Q: What surface of the target does this nanobody cover?

A: It covers a patch of strands and adjoining loops on the chemotaxis protein CheW from Geobacteraceae, where hydrophobic side chains lie among polar and charged ones. All structures and outcomes here are computed rather than measured.

Q: Here is the target: MSEKAAHRDIQLVTFLMDGEEYGMDVMQVREIICLPEINRAQNAPPYLEGMINLRGSIVPVVSLRKRLGMPQVDHDLDTRIAVMMFGGSQVGFIIDSISEVMRVKPGEIQPASDTIGQNWIAGILNLERLVVVVDLEKLGVV

And the starting binder, numbered sequentially rather than by an antibody scheme: EVQLVESGGGLVQAGGSLRLSCVASGIAISKLQPAWYRQPPGNERDWVATIYKRLTFYADSVKGRFTVSRDNAKNTLYLQMNSLEPEDTATYYCWDYRRKIWGQGTLVTVSS

Computed backbone of the complex, before any changes:
């Protein structure tokens, strides 16, 4: 392994949604928190669960299951909010559970041959398991 | 019992085409996360192609020549292989990431 490759490795935080594993860039994650009380918003998109007060900041909370059209399930003890930082704004995403942090080389992420309509999917890792690498900022919820 | 069964392999001349099929049984293929792998003689299994939702992903060595597709009504994953080269000689396997199961494999031999 070259010294240059080690400096350009990408760290992913992986999480589960409906039994599938997804990875997001650790640099976009501000923190992972347990599910707090959410202040519901009126006249908002269905996937916007509401707002939370995170140490004085008001952060919108998005249901990733609803945004992606997945079956709805009850939250449990593993349910988390991934608080993401997008261009100075914070957005929380409800995820089924957090999995792990993994280091990958940029060339290990295999891009799609065509991303029309699915630009939030950056690629896949096809190691011993499938991890779908995503860029949640491209979901356009903020 | 969930099973994956490949077919369509055979002997073909370089430049030729083959279409492989992987039929799922015991579960709807729409509930699986299938992919194609191949194992060249004397080598490890290499990833070939994956279909995820409407997106397709290919190993660099097969891009532009191979097309993966899925027909949910026939419960089948396909691999269309065009412009075959002798280096494509391998046993081709269907794999499912969700159930962690392999098919039995189908042999493709590309002669020069």
């Amino acid at each position: 392994m070259s010294e240059k490759a080690a400096h350009r490795d990408i760290q992913l935080v992986t999480f589960l949604m409906d039994g599938e594993e997804y990875g997001m860039d650790v640099m976009q994650v501000r923190e992972i928190i347990c599910l707090p009380e959410i202040n519901r918003a009126q006249n908002a998109p269905p996937y916007l669960e509401g707002m939370i007060n995170l140490r004085g900041s008001i952060v919108p909370v998005v249901s990733l299951r609803k945004r992606l059209g997945m079956p709805q399930v009850d939250h449990d003890l593993d349910t988390r909010i991934a608080v993401m930082m997008f261009g100075g704004s914070q957005v929380g995403f409800i995820i089924d559970s957090i999995s792990e942090v993994m280091r990958v080389k940029p060339g290990e992420i295999q891009p799609a041959s065509d991303t029309i309509g699915q630009n939030w999917i950056a690629g896949i890792l096809n190691l011993e398991r499938l991890v779908v690498v995503v860029d949640l900022e491209k979901l356009g919820v903020v | 019992e969930v099973q994956l069964v490949e077919s369509g392999g055979g002997l073909v001349q370089a430049g030729g085409s083959l279409r492989l099929s992987c039929v799922a049984s015991g579960i709807a293929i729409s509930k699986l996360q299938p992919a194609w792998y191949r194992q060249p003689p004397g080598n490890e299994r290499d990833w070939v192609a994956t279909i995820y939702k409407r997106l397709t992903f290919y190993a660099d060595s097969v891009k532009g020549r191979f097309t993966v597709s899925r027909d949910n009504a026939k419960n089948t994953l396909y691999l269309q292989m065009n412009s075959l080269e002798p280096e494509d000689t391998a046993t081709y396997y269907c794999w499912d990431y969700r159930r962690k199961i392999w098919g039995q494999g189908t042999l493709v031999t590309v002669s020069s």

The binder's Lys31, in CDR1, has no lasting contact with CheW. Is Lys31Arg worth it?

A: Not for binding; no change is expected. Arginine finds no steady partner either, so lysine stays.

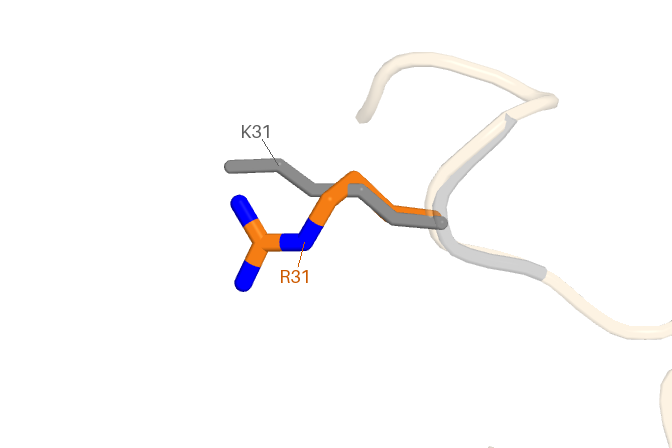
Lys31Arg, old side chain gray and new orange, with no target residue (otherwise blue) near enough to draw. Here and below, any dashes link polar atoms that lie close in one sampled model; a bond that most other predictions lack is treated as absent in the text.

Q: Phe57 in CDR2 rests on CheW's Pro111, Ala112, Gly123 and Ile124, and Tyr97 in CDR3 on CheW's Arg129 and Leu130. Could Phe57Asp/Tyr97Glu boost binding?

A: No, it is predicted to reduce binding sharply, and no reliable pose emerges. Burying two carboxylates is probably costly, though their effects cannot be separated.

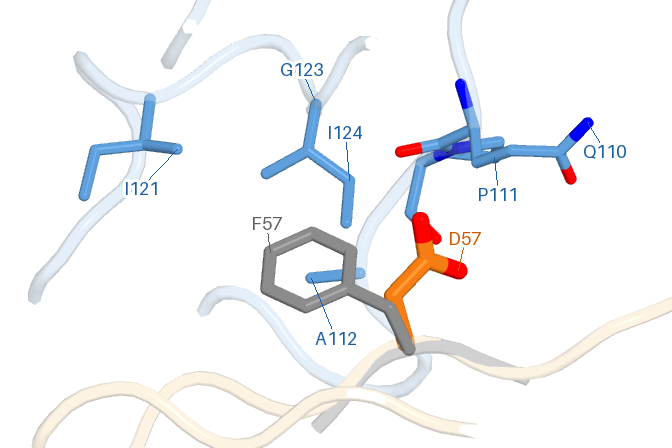
Phe57Asp, overlaid on the earlier pose, near target Pro111 and Ile124.

Q: With Phe57Leu alone on that Pro111 patch of CheW, is binding tightened or loosened?

A: Loosened, by the look of the prediction. The pose shifts, and leucine meets CheW's Asp114, Ile121 and Val132. Hydrophobicity alone seems insufficient to hold the original seating.

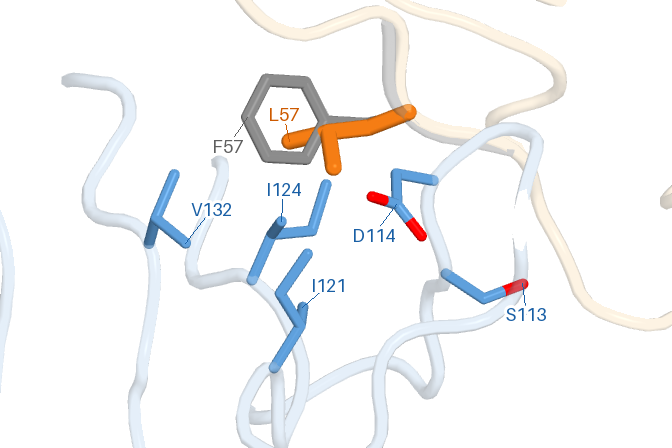
Phe57Leu, with the old binder overlaid on the new pose, near target Asp114, Ile121 and Val132.

Q: Phe57His keeps a ring for the same patch. Worth it?

A: Probably not; binding is predicted to fall steeply. The binder cannot be placed confidently, perhaps because the smaller, polar ring suits this nonpolar surface poorly.

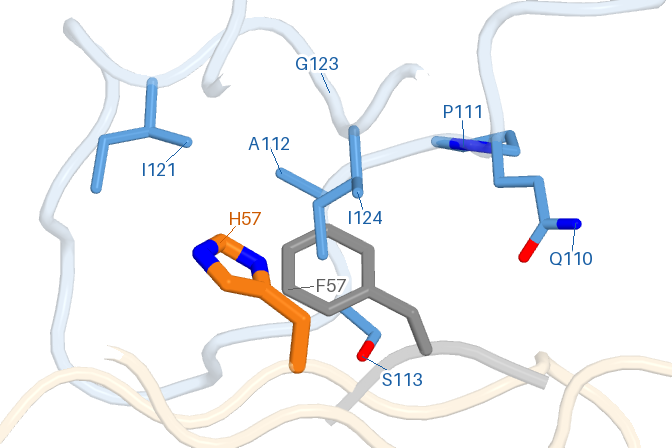
Phe57His near target Pro111, Ala112 and Ile124.

Q: Leu55 in CDR2 touches CheW's Ala112, Gln118 and Ile121. Could Leu55Val boost binding?

A: Yes, a gain is predicted, and this becomes the parent sequence. Valine keeps those partners. The binder's Tyr52 now packs against target Tyr22 and its Lys100 hydrogen-bonds to the target's Glu128 backbone, although its Thr56 loses a bond to target Ser113. The shorter side chain may let its neighbours settle closer.

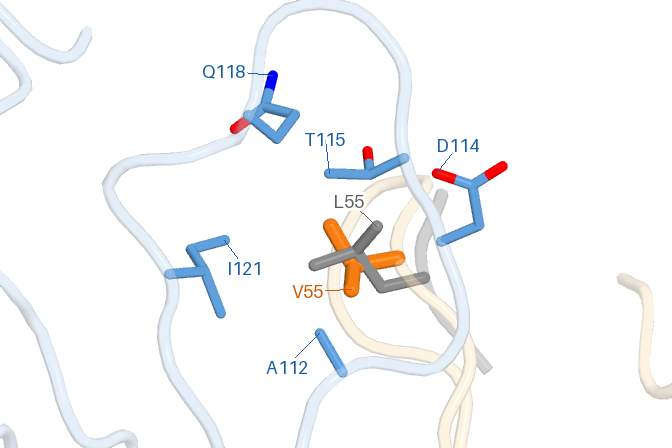
Leu55Val beside target Ala112, Gln118 and Ile121.

Q: Phe57 now touches CheW's Ile121 as well as its earlier partners. Does Phe57Thr tighten or loosen binding?

A: It loosens it, as modelled. Threonine reaches only target Gln110 and Ile124, and new hydrogen bonds from elsewhere to target Asn126 apparently cannot replace the ring's broad coverage.

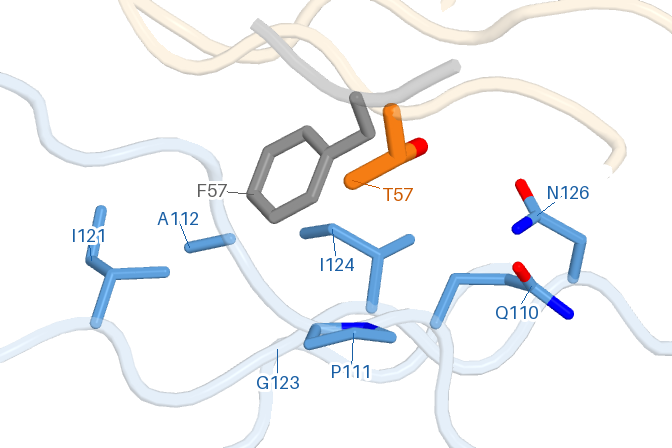
Phe57Thr near target Gln110, Ile124 and Asn126.

Q: Tyr52 in CDR2 hydrogen-bonds to CheW's Glu20 and Tyr22, and lies against both, plus Ile121 and Val132. Is Tyr52Trp worthwhile?

A: Probably, yes. Stronger binding is predicted, and the replacement is carried forward. Tryptophan keeps the packing and the Glu20 bond, while losing the Tyr22 bond. Glu20 also gains a hydrogen bond from the binder's Gln33 and a salt bridge from its Lys53, and binder Thr56 regains its lost bond. The larger ring plausibly fills the site better.

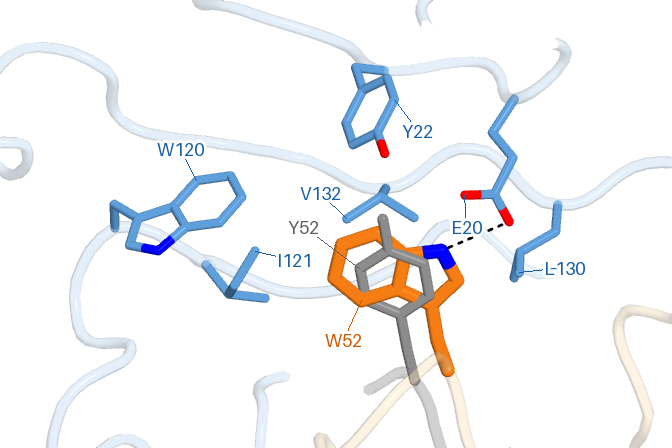
Tyr52Trp among target Glu20, Tyr22, Ile121 and Val132.

Q: Thr56 in CDR2 hydrogen-bonds to CheW's Ser113 through backbone and side chain. Could Thr56Val boost binding?

A: No, weaker binding is expected. Valine only grazes target Ala112 and Ser113. It has threonine's shape without the hydroxyl, which suggests that group helps secure the backbone pairing too.

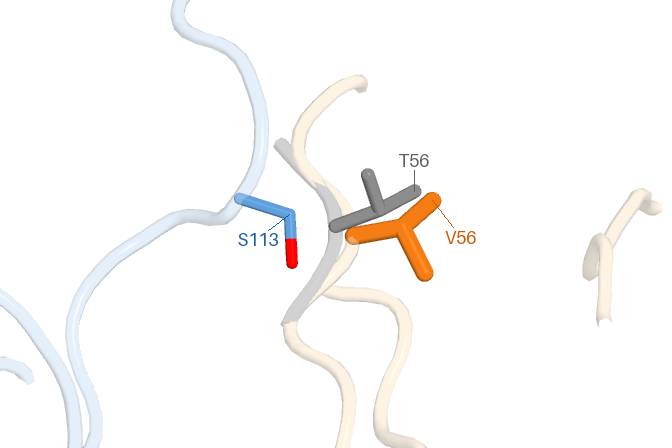
Thr56Val beside target Ser113.

Q: Arg54 in CDR2 just brushes CheW's Gln118. With Arg54Tyr, is binding tighter or looser?

A: Much looser, the prediction suggests, with no dependable pose. So light a contact does not explain the loss.

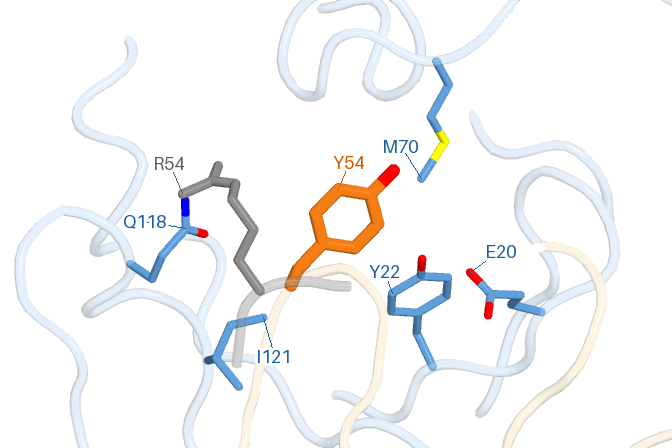
Arg54Tyr, overlaid on the earlier pose, near target Tyr22 and Gln118.

Q: Trp52 bonds to CheW's Glu20 and presses against it, Tyr22, Ile121 and Val132. Is Trp52Phe worth a trial?

A: Probably not; binding is predicted to fall. Phenylalanine keeps those packing partners but cannot donate a hydrogen bond to Glu20, a likely cause.

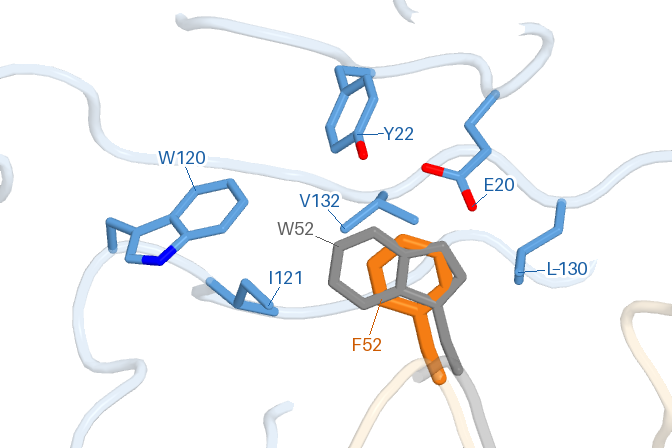
Trp52Phe among target Glu20, Tyr22, Ile121 and Val132.

Q: In CDR2, Thr50 touches CheW's Ile124, and Tyr58 touches CheW's Ser113. Could Thr50Ser/Tyr58Phe improve binding?

A: No, a reduction is predicted. Phe58 still meets Ser113, but Ser50 merely skims target Ile124 and Asn126. The missing methyl may matter, though neither replacement is tested alone.

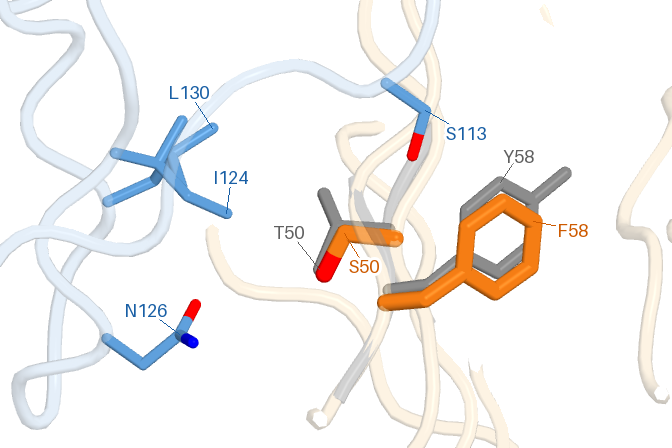
Thr50Ser/Tyr58Phe near target Ser113, Ile124 and Asn126.

Q: Back to Trp52, spanning CheW's Glu20, Tyr22, Ile121 and Val132. Does Trp52Ile tighten or loosen binding?

A: It loosens it greatly, as computed. Isoleucine touches just target Leu130 and Val132, and binder Gln33 also loses its Glu20 bond. Removing both ring and donor seems costlier than removing the donor alone.

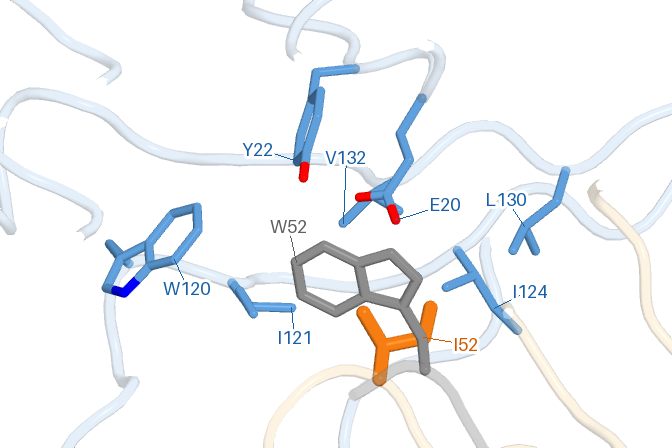
Trp52Ile near target Glu20, Leu130 and Val132.

Q: Trp52His/Val55Met changes that same tryptophan and the valine lying on CheW's Gln118 and Ile121. Worth it?

A: Probably not; a large drop is predicted. Methionine keeps valine's partners. Histidine bonds to target Glu20 and touches Leu130 and Val132, but leaves Tyr22 and Ile121. A donor may need a broad ring behind it, although methionine could share the blame.

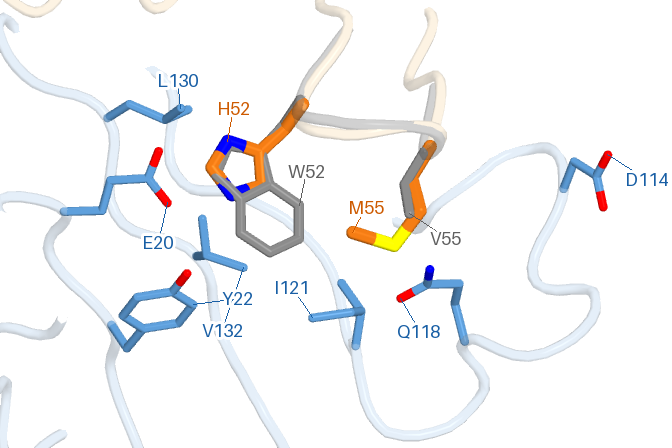
Trp52His/Val55Met near target Glu20, Gln118 and Ile121.

Q: Tyr97 in CDR3 now hydrogen-bonds to CheW's Asn126 while resting on Arg129 and Leu130. Could Tyr97Trp boost binding?

A: No, binding is expected to weaken. Tryptophan adds packing against target Asn126 and Glu128 but loses the hydrogen bond, and binder Thr56 loses bonds to target Ser113. The extra bulk may nudge the binder out of register.

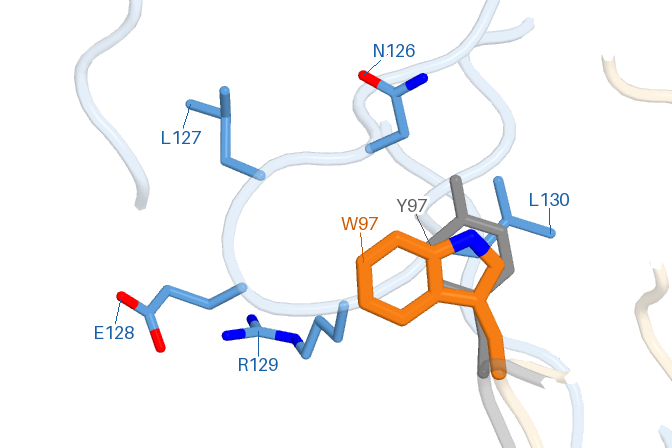
Tyr97Trp beside target Asn126, Glu128, Arg129 and Leu130.

Q: With Thr56Asp, at the threonine bonded to CheW's Ser113, is binding tightened or loosened?

A: Loosened considerably, going by the prediction. The backbone-mediated bonds survive, but the side-chain bond goes. As with valine, the hydroxyl is missing, and partly burying a charge may add a penalty.

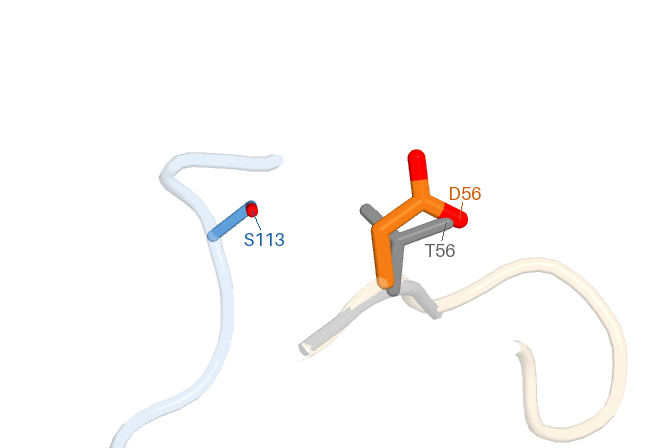
Thr56Asp beside target Ser113.

Q: Arg54 brushes CheW's Gln118, and Arg98 in CDR3 now only skims CheW's Asp18, Gly19 and Glu20. Is Arg54Gly/Arg98Lys worthwhile?

A: Probably, yes. A gain is predicted, and both join the parent sequence. Glycine has no persistent contact, and lysine just grazes Gly19 and Glu20. The contacts don't explain the gain, and neither replacement can be credited alone.

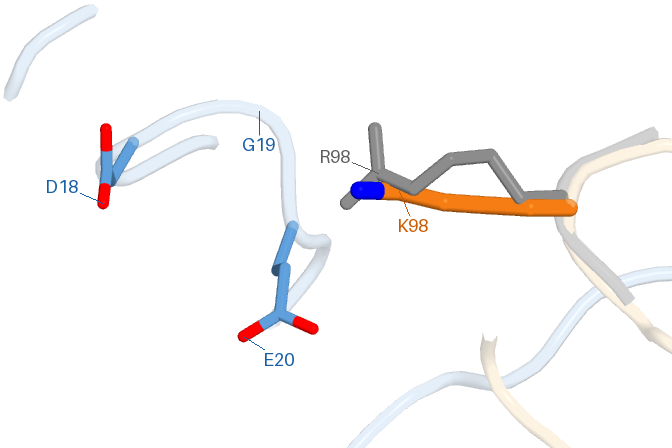
Arg98Lys near target Asp18, Gly19 and Glu20.

Q: Val55 sits against CheW's Gln118 and Ile121. Could Val55Tyr boost binding?

A: No, it is predicted to reduce it. Tyrosine retains only Ile121, perhaps because this spot better fits a compact side chain.

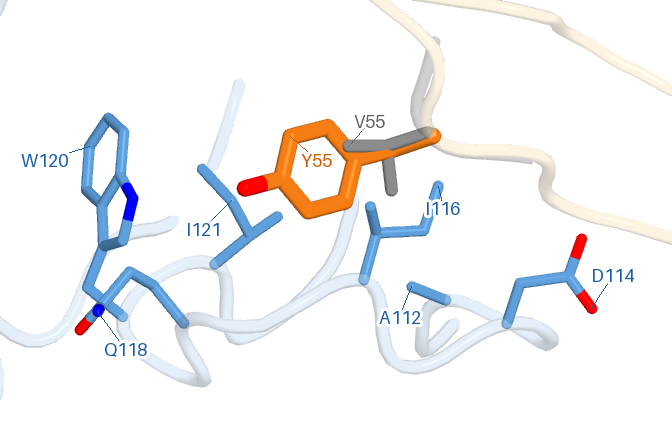
Val55Tyr near target Gln118 and Ile121.

Q: Thr50Val/Val55Tyr changes that valine and also the threonine touching CheW's Ile124. Tighter or looser?

A: Far looser, as modelled. Val50 meets target Ile124 and Leu130, while Tyr55 touches target Gln118 and Ile121 and hydrogen-bonds to Gln118. However, binder Gln33 loses target Glu20, and binder Phe57 loses Ile121. The drop exceeds that of Val55Tyr alone, suggesting Thr50Val hurts in this setting.

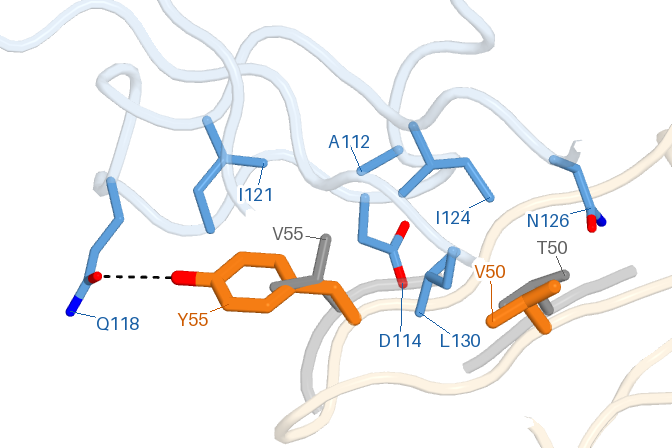
Thr50Val/Val55Tyr near target Gln118, Ile121, Ile124 and Leu130.

Q: Which design comes out best?

A: The one carrying Tyr52Trp/Arg54Gly/Leu55Val/Arg98Lys, predicted to bind far better than the start, with a confidently modelled interface: EVQLVESGGGLVQAGGSLRLSCVASGIAISKLQPAWYRQPPGNERDWVATIWKGVTFYADSVKGRFTVSRDNAKNTLYLQMNSLEPEDTATYYCWDYKRKIWGQGTLVTVSS

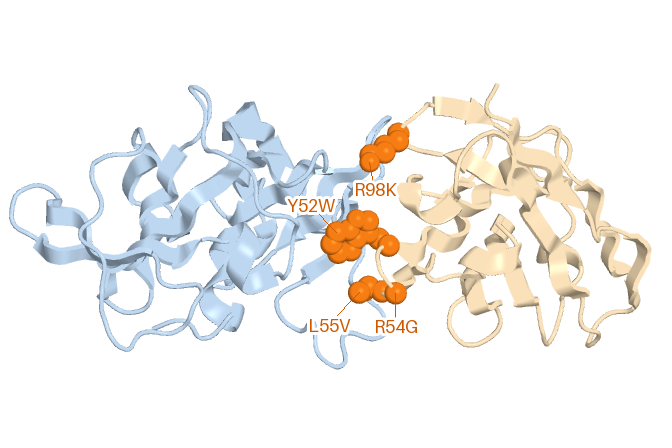
The final complex, target pale blue and binder pale orange, with changed side chains as orange spheres.

Q: So what does this target want from a binder?

A: The predictions favor an interface carried by CDR2. Position 52 does best with a large aromatic donor, tryptophan, covering CheW's Tyr22, Ile121 and Val132 while bonding to Glu20, which the binder's Gln33 and Lys53 also engage. Position 57 favors phenylalanine on the nonpolar patch around target Pro111 and Ile124, position 55 a compact valine, and position 56 a threonine paired with target Ser113. The binder's Thr50 and Tyr97 are best retained.

They argue against smaller or polar residues at 57, losing ring area or the donor at 52, removing the hydroxyl at 56, and placing tyrosine at 54 or 55. New local contacts can accompany weaker predicted binding when established ones are lost elsewhere.